Researcher: This site mixes acidic side chains with small polar and aliphatic ones, so a binder must cover greasy patches without burying unpartnered charges. The target is a Wallemia mellicola protein containing a tRNA-splicing endonuclease subunit Sen15 domain.

Target sequence: MESTYKFKHIQPYLSKYPKLSLSLFQTYHDLSLSQKWYSIDFIELEELKYVILVGKKTMKHNDTVIIPTNIYDNLSLDLLNNIISSTDYSRDVHYISIVGQDSSCVYYRIQAGLMKPDDLRVL

Starting nanobody, numbered sequentially: QVQLVESGGGLVQAGGSLRLSCAASGFTSRILVSGWYRQAPGKEREFVAAIIVGNGNTYYADSVKGRFTISRDNAKNTVYLQMNSLKPEDTAVYYCAVRLPRPGGGSGLQTYWGQGTQVTVSS

Here is the predicted structure of the unmutated complex.
Amino acid sequence: MESTYKFKHIQPYLSKYPKLSLSLFQTYHDLSLSQKWYSIDFIELEELKYVILVGKKTMKHNDTVIIPTNIYDNLSLDLLNNIISSTDYSRDVHYISIVGQDSSCVYYRIQAGLMKPDDLRVL
Amino acid sequence: QVQLVESGGGLVQAGGSLRLSCAASGFTSRILVSGWYRQAPGKEREFVAAIIVGNGNTYYADSVKGRFTISRDNAKNTVYLQMNSLKPEDTAVYYCAVRLPRPGGGSGLQTYWGQGTQVTVSS
């Protein structure tokens, strides 16, 4: 029932952006149901044909931006930089969620031109 | 209070040109993205063009690529849409939009909309 409740909010994006549907859904599922984040919202970047997630792991955490992708996508540096430029990076931590064939999510933190593994999560 | 004032709409014959302008004022945060959307009667509002203020990169809907050009005068906080080779299917109300960081902190974004300007392309 609760996943059905949030599914109404994600469904339009899954339909509008079919290339993102797997990565967006699996990332949302992992953060919401497996990790049980305090809050998760979607931000549509229509100019980039992309949807990202923003949330707080706990009420005390600052907002975290999560950029969903899968292992088959070629997320270009230009697209990544434009996604970051469309948000206030000075206040937020950014991660890339890489969704594999087995629907597992691996998260990498983005810093000025570098990505670091932050945590490896396999469900 | 953020205010967006569109101008430049009107009636034009197919094949003609129009230039839309949108002046932004009243914002307290930096504008991240400026863009144009349109809504034809009986249809949903659709994306037309956007410019990322920080790097100047531009994006267009497939239906307008090669005919429309978005540009920005940063000194005046004014965004423009040059519309060439207009077609009857370009007839719509055109809306200016800006995306800013949400006031009060966090990673949230706020989109502000103008009231729209009518563009009518006769055959």
């Amino acid at each position: 029932m609760e996943s059905t409740y949030k599914f109404k909010h994600i469904q339009p994006y899954l339909s509008k952006y079919p290339k993102l549907s797997l990565s967006l859904f699996q990332t949302y599922h992992d953060l919401s149901l497996s990790q049980k984040w305090y809050s998760i919202d979607f931000i549509e970047l229509e100019e980039l044909k992309y949807v990202i997630l923003v949330g707080k792991k706990t009420m005390k955490h600052n907002d975290t931006v999560i950029i969903p992708t899968n292992i088959y996508d070629n997320l270009s540096l230009d697209l990544l930089n434009n996604i970051i430029s469309s948000t206030d990076y000075s206040r937020d931590v950014h991660y890339i969620s890489i969704v594999g064939q087995d629907s597992s999510c691996v998260y990498y933190r983005i810093q000025a031109g570098l990505m670091k593994p932050d945590d490896l999560r396999v469900l | 209070q953020v205010q967006l004032v569109e101008s430049g709409g009107g009636l034009v014959q197919a094949g003609g040109s129009l230039r839309l302008s949108c002046a932004a004022s009243g914002f307290t945060s930096r504008i991240l993205v400026s863009g144009w959307y349109r809504q034809a009667p009986g249809k949903e509002r659709e994306f037309v063009a956007a410019i990322i203020v920080g790097n100047g990169n531009t994006y267009y809907a497939d239906s307008v690529k090669g005919r429309f050009t978005i540009s920005r005068d940063n000194a005046k906080n004014t965004v423009y849409l040059q519309m060439n080779s207009l077609k009857p299917e370009d007839t719509a109300v055109y809306y200016c939009a800006v995306r800013l960081p949400r006031p009060g902190g966090g990673s949230g974004l706020q989109t502000y909309w103008g009231q729209g300007t009518q563009v009518t392309v006769s055959s």

Modeller: The structures and every shift in binding are computed predictions, unconfirmed by measurement.

Researcher: Does L32R in CDR1 with N55H in CDR2 improve predicted recognition?

Modeller: No, it worsens greatly. Originally, binder L32 rests against target S86 and T87, and binder N55 hydrogen-bonds to target N82. The variant cannot be placed reliably, and either change could be responsible.

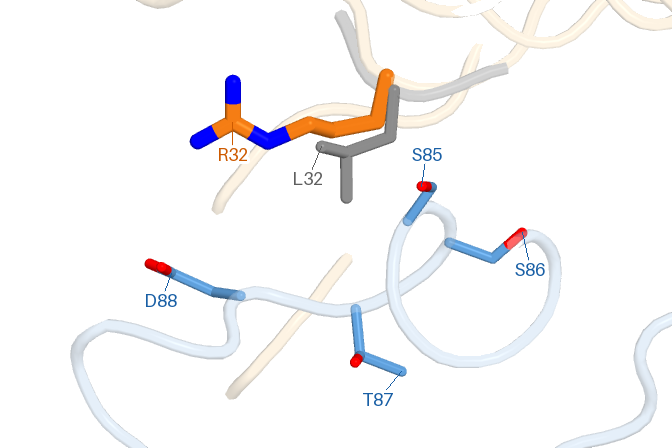
L32R is overlaid on the earlier pose near target S86 and T87, with the old side chain gray, the new orange and target residues blue. Throughout, dashed lines are the polar contacts of just the one model drawn; the description keeps to bonds found in a majority of the models.

Researcher: What is the expected affinity change for V33Y in CDR1?

Modeller: A large decrease. Valine sits against target S86, whereas tyrosine yields no dependable complex. Its ring may be too bulky there.

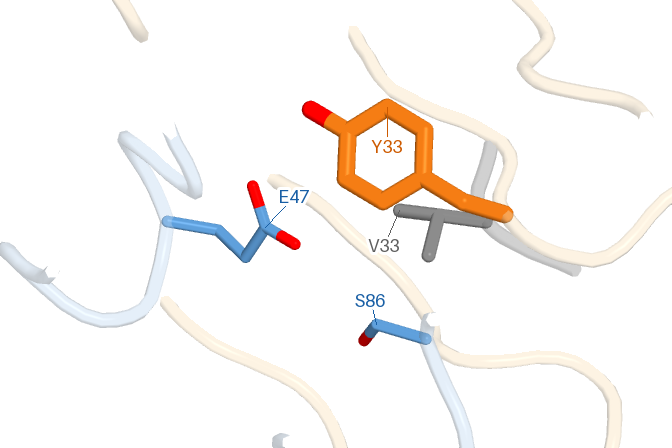
V33Y is shown with target E47 and S86.

Researcher: Is a variant with R30S and L32N in CDR1, plus G106P and S107P in CDR3, predicted to bind more strongly or more weakly?

Modeller: Far more weakly, with no clear docking arrangement. Binder R30 has no lasting contact to lose, but L32 does, and the backbones of G106 and S107 hydrogen-bond to target R91 and D63, respectively. Prolines could disrupt those bonds, though no change is isolated.

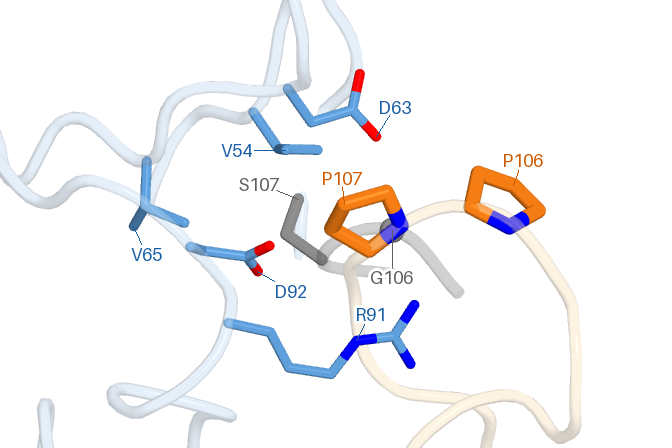
S107P and G106P appear with target D63, R91 and D92.

Researcher: Does I52Y in CDR2 with L109I in CDR3 improve modelled recognition?

Modeller: No, it is essentially unaffected. Tyrosine keeps target N82 and S85, reaches L48 and S86, and hydrogen-bonds to E47. Isoleucine adds target S86 to I43 and T87. The extra contacts bring no evident benefit.

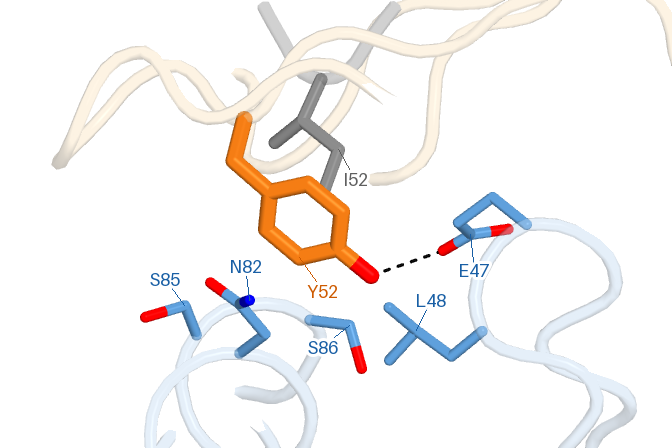
I52Y is shown with target E47, L48, N82 and S85.

Researcher: What affinity change is expected from R30K, N57A, G105S and G106T, spanning all three loops?

Modeller: None to speak of. Positions 57 and 106 give up hydrogen bonds to target N82 and R91, suggesting those bonds are dispensable here. Binder K30 only grazes target D88, and S105 has no steady partner.

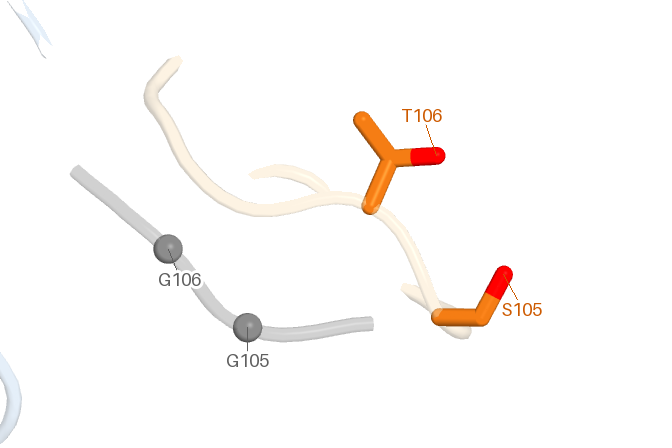
G106T and G105S are shown with the old binder overlaid on the new pose.

Researcher: Do I52W and S107L make a stronger or weaker predicted binder?

Modeller: A much weaker one, with no trustworthy placement. Tryptophan may crowd target N82 and S85, while leucine lacks serine's hydroxyl for bonding to target D63. Either could matter.

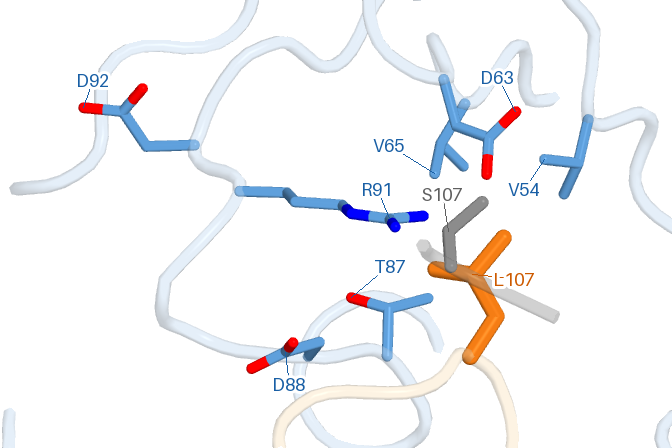
S107L appears with target V54, D63 and D92.

Researcher: Does R30S alone improve predicted recognition?

Modeller: No, it stays about level. Neither side chain engages the target steadily, and the starting design remains the running best.

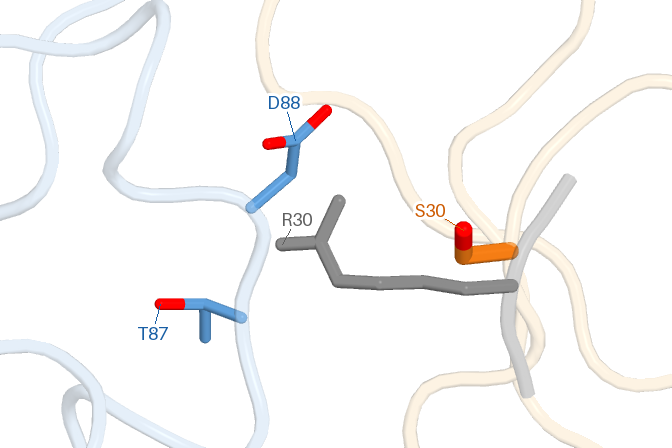
R30S is shown with target T87 and D88.

Researcher: What is the expected affinity change for Y59L in CDR2 with G106T?

Modeller: A large increase, making this the running best. Leucine keeps tyrosine's packing against target E47 and L48 without its hydrogen bond to N82, and threonine loses the backbone bond to target R91. Binder framework residue Y37 gains a hydrogen bond to target E47, and binder R99 a salt bridge to target E46. The smaller leucine may let the interface settle differently, though both changes arrive together.

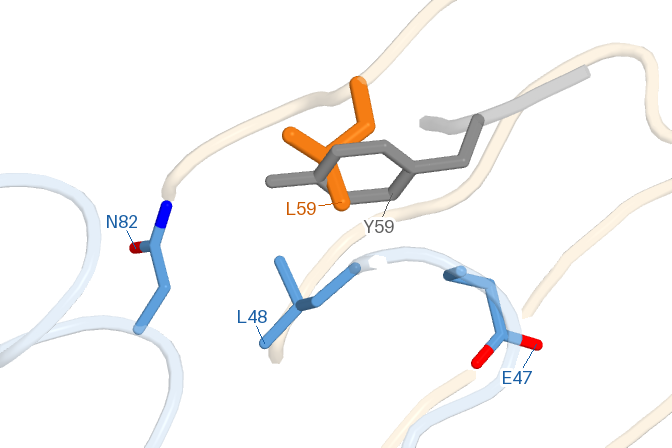
Y59L appears with target E47, L48 and N82.

Researcher: Is R30S with L59Y modelled as stronger or weaker than that running best?

Modeller: Weaker. Tyrosine regains its bond to target N82, but the binder shifts and its new Y37 and R99 interactions vanish. That points toward leucine, although serine also removes a salt bridge that binder R30 makes to target D88 in the running best.

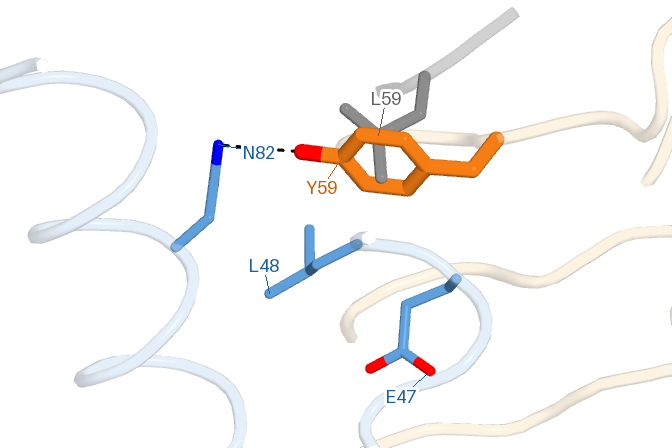
L59Y is shown with target E47, L48 and N82.

Researcher: Do V33A and L59N improve computed recognition?

Modeller: No, it falls sharply, and no reliable complex emerges. Between them, the valine and leucine cover target E47, L48 and S86, so lost hydrophobic packing is a plausible cause.

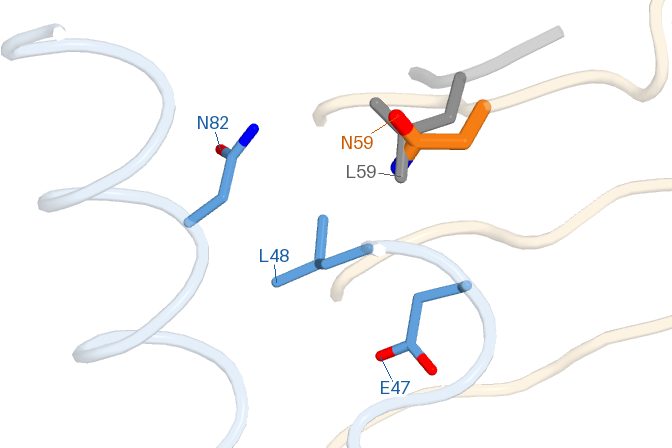
L59N appears with target E47, L48 and N82.

Researcher: What affinity change is expected from G54K in CDR2 with P103T, S107P and L109Y in CDR3?

Modeller: An increase, and all four carry forward. The binder shifts. Where leucine only brushes the surface, tyrosine lies against target I43, V54 and T87, hydrogen-bonding to D92 and the D88 backbone. Lysine makes fuller contact with target S85, and proline trades hydrogen bonds to target D41 and Y89 for packing against G55 and D63. Binder position 103 stays unengaged. Tyrosine's ring and hydroxyl seem suited to this mixed patch, but the credit cannot be divided.

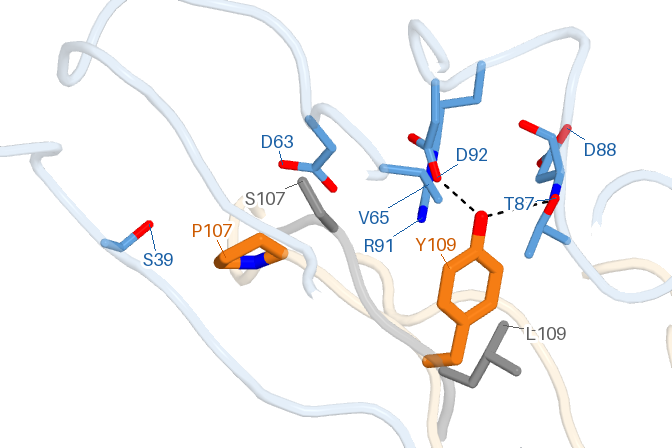
L109Y and S107P appear with target D63, T87, D88 and D92, the old binder overlaid on the new pose.

Researcher: Does G108R in CDR3 give a stronger or weaker predicted binder?

Modeller: A stronger one, which becomes the running best. Glycine's backbone bond to target R91 gives way to packing against target V54 and D63 and salt bridges with D63, D88 and D92. A long, positive side chain probably complements this acidic cluster.

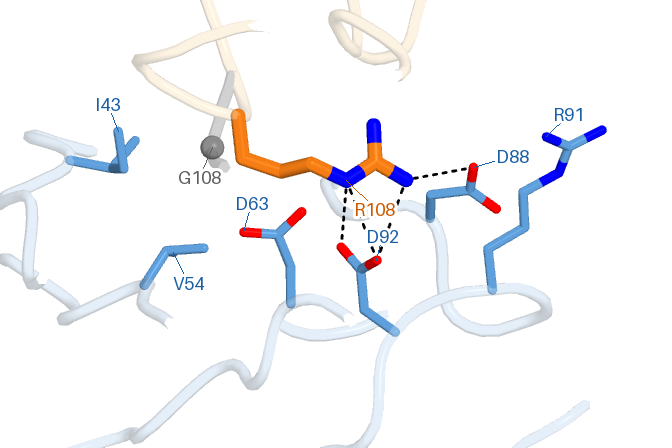
G108R is shown with target V54, D63, D88 and D92.

Researcher: Do V33D, L59P, R108I and Y109E improve predicted recognition?

Modeller: No, it worsens greatly, leaving no credible pose. The changes remove the arginine's salt bridges, replace packing side chains and add negative charge near an acidic surface. Any of these could contribute.

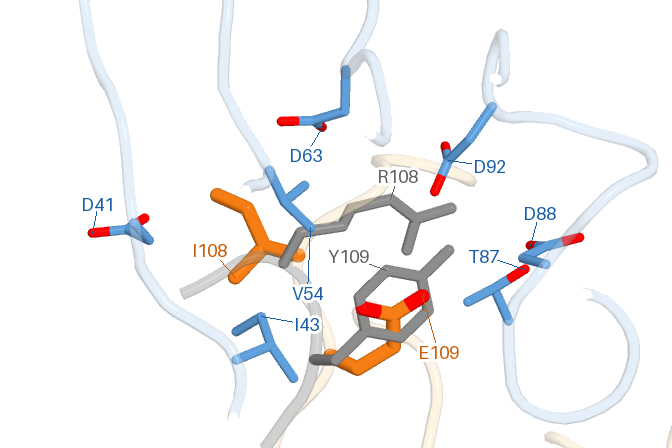
R108I and Y109E are overlaid on the earlier pose near target D63, D88 and D92.

Researcher: What is the expected affinity change for P101H and Y109G in CDR3?

Modeller: A large decrease. Histidine meets target D88 more fully than proline, but glycine merely grazes it, surrendering tyrosine's packing and hydrogen bonds. That loss is the likelier cause.

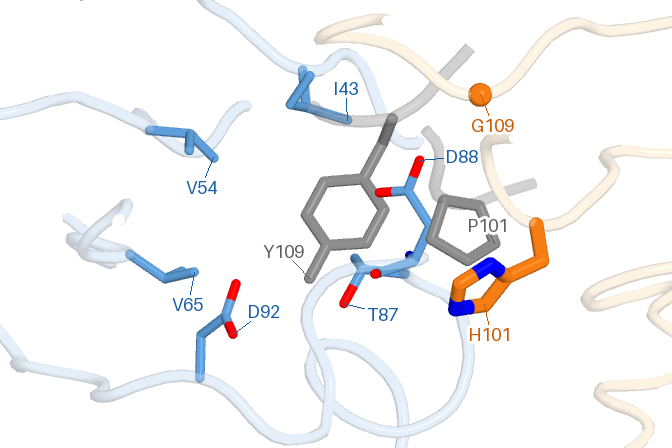
Y109G and P101H appear with target I43, V54, D88 and D92.

Researcher: Is L32F with Y109A predicted to be stronger or weaker?

Modeller: Much weaker. Phenylalanine adds target D88 to S86 and T87, but alanine holds no steady contact. The binder shifts, and its R108 loses packing against target V54 and D63. Losing tyrosine again looks costly, though it is never removed alone.

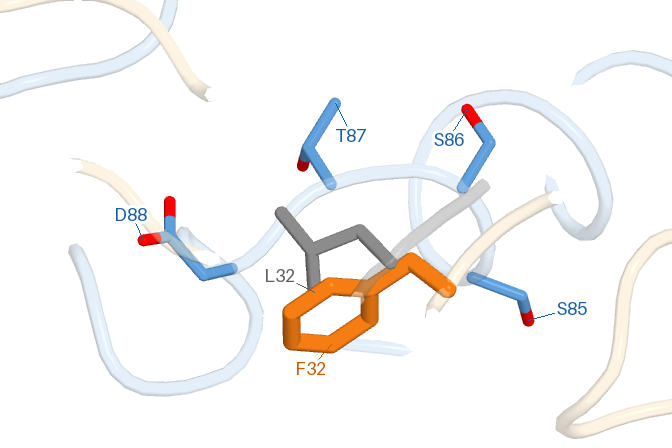
L32F is shown with target S86, T87 and D88.

Researcher: Which design is best overall?

Modeller: The one carrying G54K, Y59L, P103T, G106T, S107P, G108R and L109Y. Its interface is confidently modelled, and it is predicted to bind far better than the start.

Its sequence: QVQLVESGGGLVQAGGSLRLSCAASGFTSRILVSGWYRQAPGKEREFVAAIIVKNGNTLYADSVKGRFTISRDNAKNTVYLQMNSLKPEDTAVYYCAVRLPRTGGTPRYQTYWGQGTQVTVSS

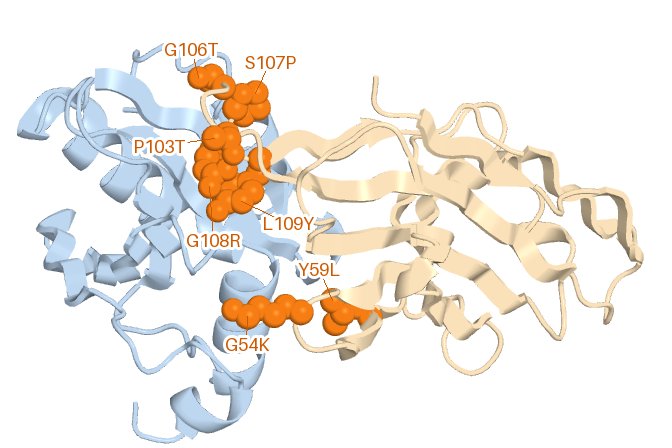
The final complex shows the target pale blue, the binder pale orange and the changed side chains as orange spheres.

Researcher: What does this target want from a binder?

Modeller: The predictions favor arginine at binder position 108, facing target D63, D88 and D92, the only gain traced to a single change. Combined changes support tyrosine at 109, packing against target I43, V54 and T87 while hydrogen-bonding nearby, and leucine at 59 against target E47 and L48. Aliphatic binder residues L32, V33 and I52 cover the target stretch from N82 to T87, while binder F47 and R99 meet target E47 through packing and a salt bridge.

The predictions disfavor tyrosine at binder position 33 and, less directly, tiny side chains at 109, polar replacements at 32 or 59, and added acids facing this acidic site. Extra contacts alone do not ensure better predicted binding.